# A nanobody against a carboxymuconolactone decarboxylase-like protein

The target was a Bacillaceae protein containing a carboxymuconolactone decarboxylase-like domain, and the sequence used may cover only one domain. The site was mostly helical, with loop residues from both ends of the chain.

Target sequence: MEHSYEPSNSIEAALHDYKMGLGTFTQKMPDLAQHYNAFTEACFKEGSLSQKQKQLIALGISLYSQDEYCIIYHVKGCLDQGASEEEVLEAVGVTAAFGGGAAMSQAVTLVQEAMDELNQGQMKQ

Starting nanobody (VHH): QVQLVESGGGSVQAGGSLRLSCAASGYISSDALVAWFRQAPGKGDERVAVIDLGSGATNYADSVKGRFTISQDNAKNTVYLQMNSLKPEDTALYYCASLDMKEPFSFTYNWGQGTQVTVSS

Predicted structure:
Amino acid sequence: MEHSYEPSNSIEAALHDYKMGLGTFTQKMPDLAQHYNAFTEACFKEGSLSQKQKQLIALGISLYSQDEYCIIYHVKGCLDQGASEEEVLEAVGVTAAFGGGAAMSQAVTLVQEAMDELNQGQMKQ
Amino acid sequence: QVQLVESGGGSVQAGGSLRLSCAASGYISSDALVAWFRQAPGKGDERVAVIDLGSGATNYADSVKGRFTISQDNAKNTVYLQMNSLKPEDTALYYCASLDMKEPFSFTYNWGQGTQVTVSS
Repeated sequence: MEHSYEPSNSIEAALHDYKMGLGTFTQKMPDLAQHYNAFTEACFKEGSLSQKQKQLIALGISLYSQDEYCIIYHVKGCLDQGASEEEVLEAVGVTAAFGGGAAMSQAVTLVQEAMDELNQGQMKQ
Repeated sequence: QVQLVESGGGSVQAGGSLRLSCAASGYISSDALVAWFRQAPGKGDERVAVIDLGSGATNYADSVKGRFTISQDNAKNTVYLQMNSLKPEDTALYYCASLDMKEPFSFTYNWGQGTQVTVSS
């Protein structure tokens, strides 16, 4: 395993780890990765719901399932689609109505941290 | 769609240096992951170097660590692989690949056609 990497924060580390793992999976299982990507791309395509609305839905699902990688990536997805902090927090609120304290715990920690770090990173694009 | 074109391959004597380029002909996200792979005759693919365009983080295979350096030039939409202290065992087809994450579980993975590197003893 090659390893000469130190990210500047935990959000960058999680995103990098996911990309590295996804790349390794894609290299080893290219046909499976290709079909999975095609399915997910179709799911998130602009349609009757905008891409932003689909990202907000996905963020809520990620919070409810307590999948930290998904939470980080869907916060990123929301920001990439122009979602405001208020829109993200409203999606959190809807999720908390079903997920209770578990969803809120992630919302007030991981979601807020990801919003803060990824907003700063967006200025580099 | 991103199209990747490698260049800079060729023949060199052991101990020499080469610099490979991976030029993108379309948009590459500023947070994409770009990797260099090599395939020697009769062997599987080896991922030799990776750069995370978002964080700047890099990773290297043990076989090339300290000799190879991956870098980016955002203005030219190009990623480089500087290969120093080349050995005959570095002889391979080198190609780059990019992973551009638009969405979790939805990404673009593109491959170039490769550039040959031959290191003679």

All structures and outcomes here were computational predictions, untested by experiment. Numbering is sequential along each chain and follows no antibody scheme. Each nanobody mutant was built on, and compared with, the best design so far, called the reference.

## CDR3 flanks and neighbouring loops

The first mutant, p.Leu99Gly + p.Tyr109Glu, replaced a leucine lying against target Lys19 and Leu22 and a tyrosine resting on target Thr26. It was predicted to be a far worse binder than the reference. No reliable pose emerged; lost packing, a looser loop or the new charge could have been responsible.

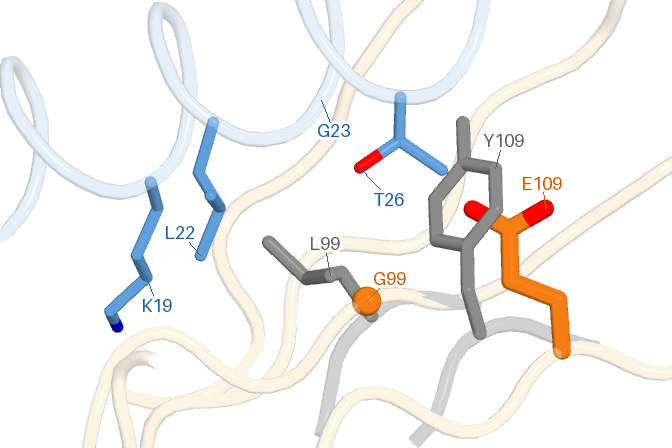
The p.Leu99Gly + p.Tyr109Glu mutant is overlaid on the reference pose, with old side chains gray, new ones orange, and target Lys19, Leu22 and Thr26 blue. Each close-up shows one of several predicted models, with close polar atoms joined by dashes; the description keeps to bonds found in a majority of the models.

In p.Asn59Leu + p.Phe107Ile, the original asparagine hydrogen-bonded to target His16 and touched Met20, while the phenylalanine met target Leu22 and Asn37. For predicted binding, the pair was highly detrimental. The nanobody could not be placed confidently, perhaps because leucine lacks a hydrogen-bonding side chain and isoleucine covers less surface than a ring.

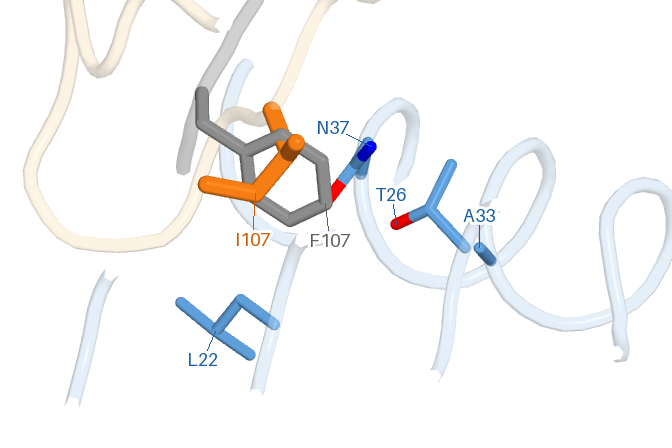
The p.Phe107Ile substitution is shown with target Leu22, Thr26, Ala33 and Asn37.

Next, p.Asp31Glu + p.Tyr109Ser changed the tyrosine on target Thr26 and a CDR1 aspartate that made a salt bridge to target Lys76 and a backbone hydrogen bond to Lys19. The modelled interaction was greatly weakened. Glutamate kept the charge with a longer reach, but without a trustworthy pose the cause remained unclear.

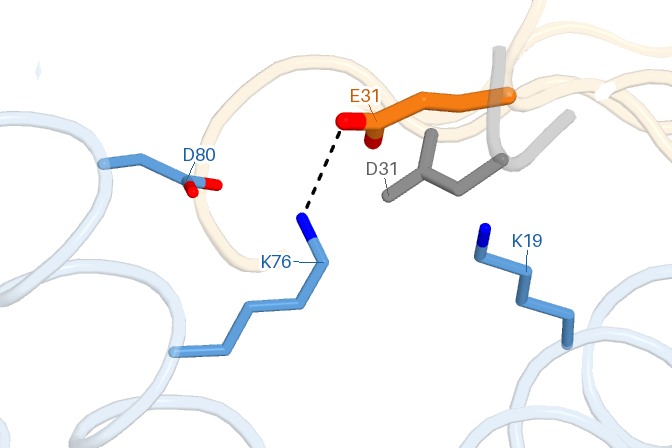
The p.Asp31Glu substitution appears beside target Lys19, Lys76 and Asp80.

In CDR2, p.Asp52Gln + p.Ser55Lys replaced an aspartate that hydrogen-bonded to target His16 and paired with Lys19, and a serine touching target Glu12. This mutant showed much poorer predicted binding. Its pose was uncertain; removing an acid and adding a base near target Lys19 plausibly spoiled the charge match.

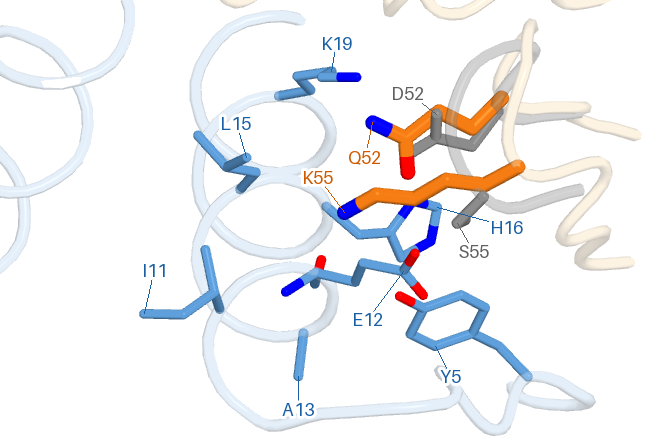
The p.Asp52Gln + p.Ser55Lys mutant is overlaid on the reference pose near target Glu12, His16 and Lys19.

## The CDR3 tip and CDR2 edge

Before p.Glu103Gly + p.Tyr109Leu, the glutamate lay against target Phe44 and hydrogen-bonded to Gln55, and the tyrosine met target Thr26. The mutant was predicted to bind more tightly and became the reference. Binder Gly103 only grazed target Tyr73, and binder Leu109 made no lasting contact. Elsewhere, binder Thr58 gained a backbone hydrogen bond with target Tyr5. The local contacts did not explain the gain, though glycine may have let the loop settle differently.

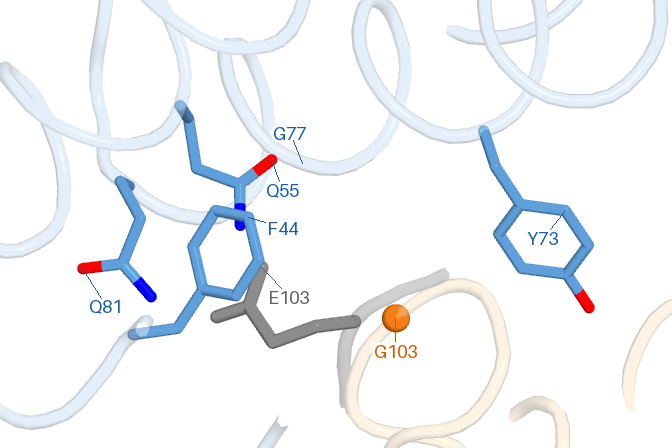
The p.Glu103Gly substitution is shown with target Phe44, Gln55 and Tyr73.

With p.Ser55Asn + p.Phe105Met, the outgoing serine touched target Pro7 and Glu12, and the phenylalanine sat among target Leu22, Phe25, Ala33 and Tyr36. The result was a worse predicted binder than the reference. Methionine kept a backbone hydrogen bond to target Thr40 but packed against only Leu22 and Tyr36. Asparagine made glancing contacts, and binder Thr58 lost its bonds to target Tyr5. The ring probably filled its hydrophobic pocket better, although the CDR2 losses could also have mattered.

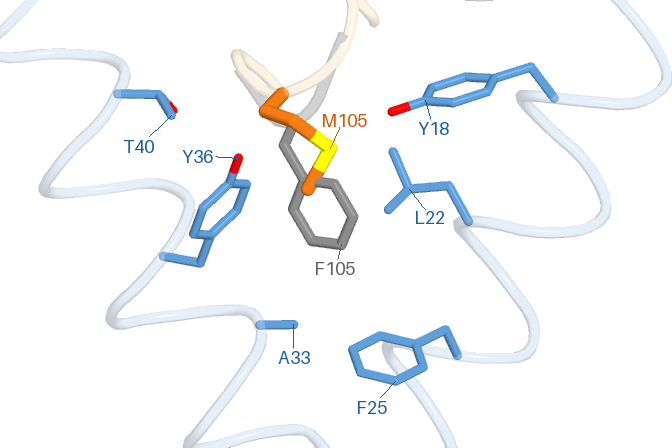
The p.Phe105Met substitution appears among target Leu22, Phe25, Ala33 and Tyr36.

In p.Met101Val + p.Pro104Met, the original methionine contacted target Tyr18, Lys19, Leu22 and Tyr73, and the proline met target Tyr18, Tyr73 and His74. The pair was beneficial for computed binding and was carried forward. Both positions kept those partners, binder Met104 added target Cys70, and binder Phe107 reached target Ala33. Valine may have covered the same patch with less flexibility to lose, but its contribution was not isolated.

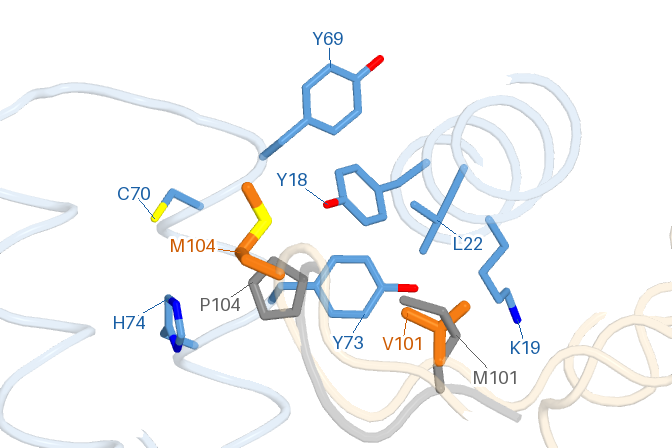
The p.Met101Val + p.Pro104Met substitutions are shown with target Tyr18, Leu22, Cys70 and Tyr73.

Then p.Met104Pro + p.Ser106Asn replaced that new methionine, beside target Tyr18, Cys70, Tyr73 and His74, and a serine hydrogen-bonded to target Glu41. The predicted interaction was strengthened, making this the reference. Proline kept all those partners except Tyr18, while asparagine merely brushed target Asn37, Thr40, Glu41 and Phe44. Binder Ser30 gained a hydrogen bond to target Gln125, although binder Lys102 lost its salt bridge to target Glu41. Proline may have stiffened the loop; the contacts offered no clear explanation.

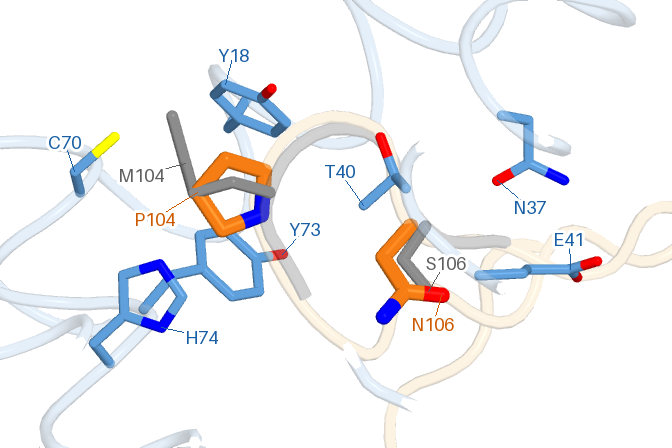
The p.Met104Pro + p.Ser106Asn substitutions appear beside target Glu41, Cys70, Tyr73 and His74.

The p.Ser55Pro + p.Gly103Gln mutant changed a serine on target Pro7 and a glycine skimming target Tyr18 and Tyr73. It showed poorer predicted binding. Proline met target Tyr5 and Glu12, and glutamine reached target Phe44, His74 and Gln55, but contacts with target Pro7 and Gln125 were lost. Both substitutions restrict the backbone, which may have outweighed the added contacts.

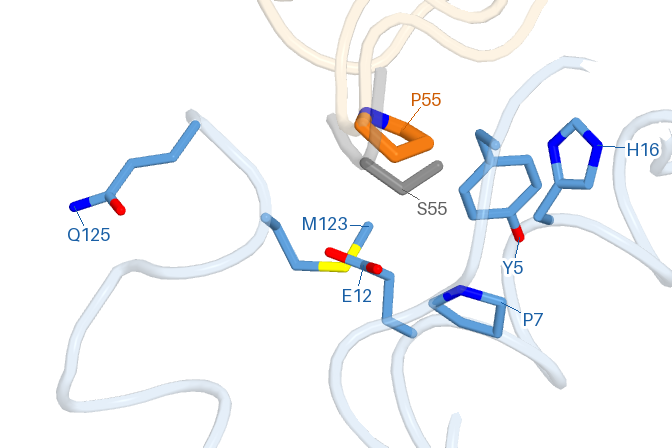
The p.Ser55Pro substitution is shown with target Tyr5, Pro7 and Glu12.

## Packing against the target helices

In p.Ala57Met + p.Phe107Val, the alanine had touched target Pro7 and His16, while the phenylalanine spanned target Leu22, Thr26, Ala33 and Asn37. The mutant was predicted to bind far more loosely. Methionine lay against target Glu12, Ala13 and His16, and valine retained only target Asn37, without the earlier backbone hydrogen bond. Valine was probably too short to span this surface, and methionine may have displaced CDR2.

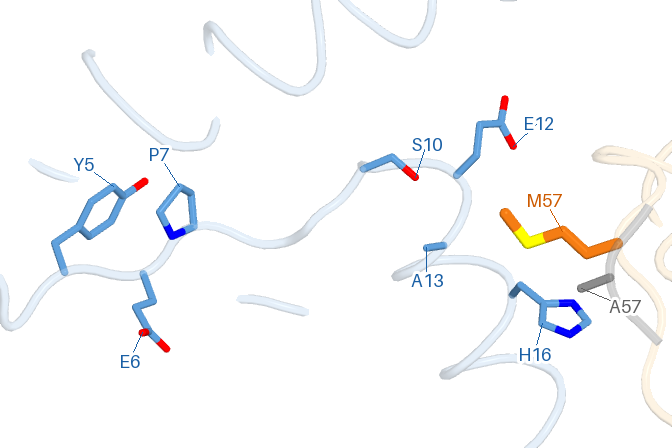
The p.Ala57Met substitution appears near target Pro7, Glu12, Ala13 and His16.

For p.Gly56Trp + p.Val101Ile, the original glycine scarcely reached target Tyr5, and the valine sat against target Tyr18, Lys19, Leu22 and Tyr73. This was computed to be a worse binder than the reference. Tryptophan still only grazed target Tyr5, and isoleucine lost target Tyr18, suggesting that the extra bulk bought no useful packing.

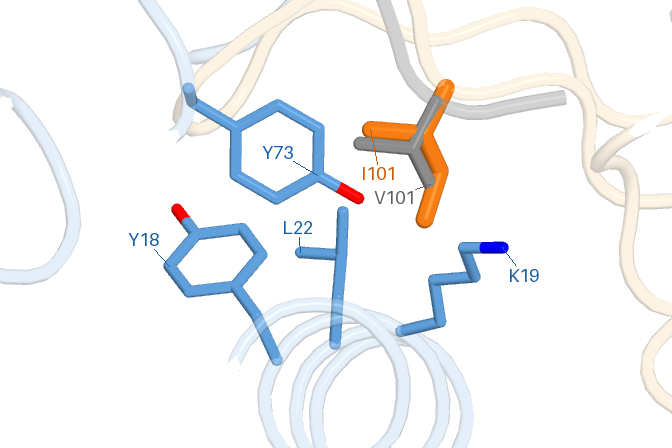
The p.Val101Ile substitution is shown among target Tyr18, Lys19, Leu22 and Tyr73.

Next, p.Val50Leu + p.Pro104Arg replaced a valine on target Met20 and the proline against target Cys70, Tyr73 and His74. The pair was detrimental to modelled binding. Leucine kept target Met20, arginine retained only target Cys70, and binder Arg47 lost its hydrogen bond to target Thr24. A long, charged side chain probably suited the ring-lined patch less well than proline or methionine, though leucine may have contributed.

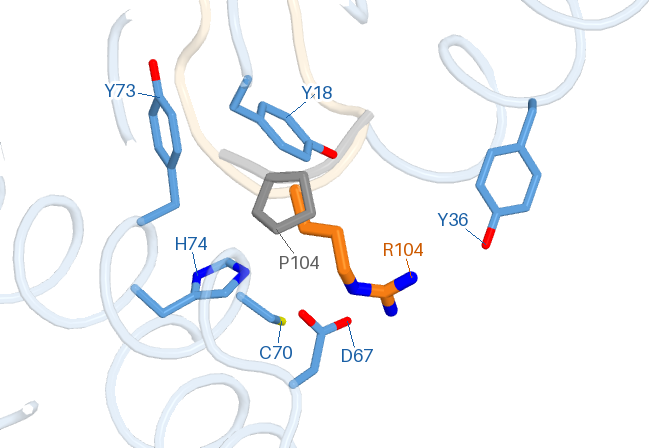
The p.Pro104Arg substitution appears beside target Cys70, Tyr73 and His74.

## Around target Lys19 and Tyr73

In p.Asp52Tyr + p.Leu99Ile, the aspartate had bonded to target His16 and Lys19, while the leucine by now only brushed target Lys19, Leu22 and Gly23. The predicted interaction was weakened. Tyrosine packed against both former partners and hydrogen-bonded to the backbone of target His16, and isoleucine met target Leu22. These contacts apparently did not compensate for the lost salt bridge.

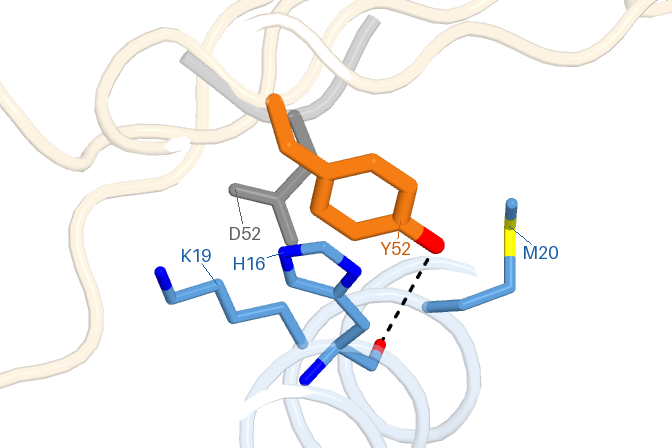
The p.Asp52Tyr substitution is shown with target His16, Lys19 and Met20.

The p.Val101Met + p.Gly103Glu mutant restored two starting residues, replacing the valine on target Tyr18, Lys19, Leu22 and Tyr73 and the glycine skimming both tyrosines. It showed much poorer computed binding. Glutamate regained target Phe44 and Gln55, but methionine lost target Lys19. Binder Phe105 also lost a backbone hydrogen bond to target Tyr18, and binder Phe107 left target Thr26. The larger residues may have disturbed how both rings were seated.

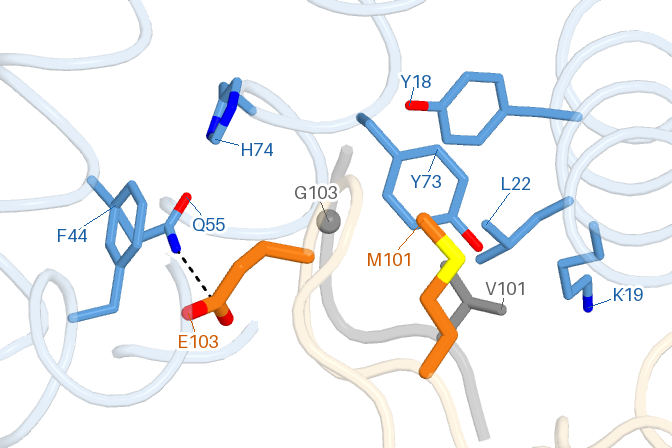
The p.Val101Met + p.Gly103Glu substitutions appear with target Tyr18, Lys19, Phe44, Gln55 and Tyr73.

With p.Asp31Lys + p.Asp52Tyr, the aspartates paired with target Lys76 and Lys19, respectively, were both replaced. The mutant was predicted to bind far more loosely. No dependable pose remained, plausibly because both salt bridges were removed and the new lysine faced a like charge.

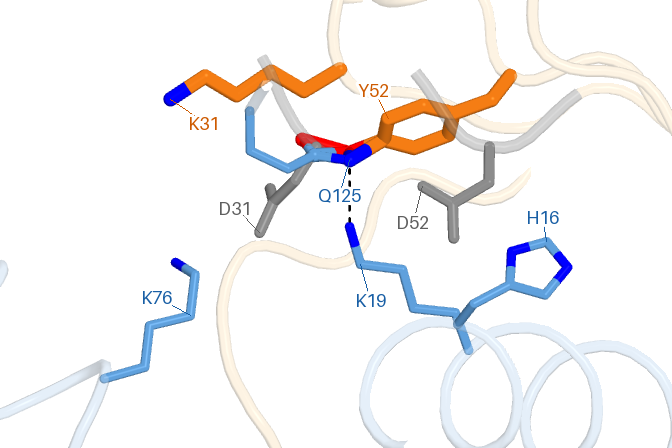
The p.Asp31Lys + p.Asp52Tyr substitutions are shown near target His16, Lys19 and Lys76.

## The whole interface

The best design was p.Met101Val + p.Glu103Gly + p.Ser106Asn + p.Tyr109Leu. It was predicted to bind far better than the starting nanobody, with a confidently modelled interface.

Final sequence: QVQLVESGGGSVQAGGSLRLSCAASGYISSDALVAWFRQAPGKGDERVAVIDLGSGATNYADSVKGRFTISQDNAKNTVYLQMNSLKPEDTALYYCASLDVKGPFNFTLNWGQGTQVTVSS

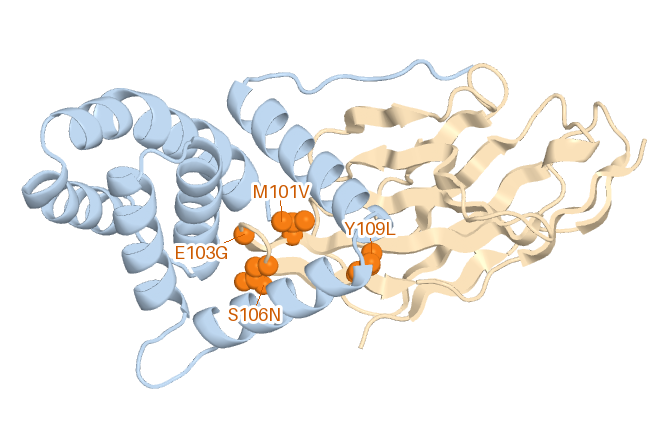
The final complex shows the target in pale blue and the nanobody in pale orange, with side chains that differ from the start as orange spheres.

The predictions favored binder aspartates at 31 and 52, facing target Lys76 and Lys19. They also favored aromatic rings at binder 105 and 107, covering the surface around target Leu22, with compact, nonpolar Val101 and Pro104 against target Tyr73. Binder Leu33, Val50 and Asn59 remained around target Met20, the asparagine also hydrogen-bonding to target His16.

The preferred designs had glycine at binder 103, kept 55 to 57 small, and did not need tyrosine at 109. The predictions argued against removing the two acids, shrinking the rings, placing arginine at 104 or extending 103 toward target Phe44 and Gln55. Because substitutions always came in pairs, each single-position preference remains an inference.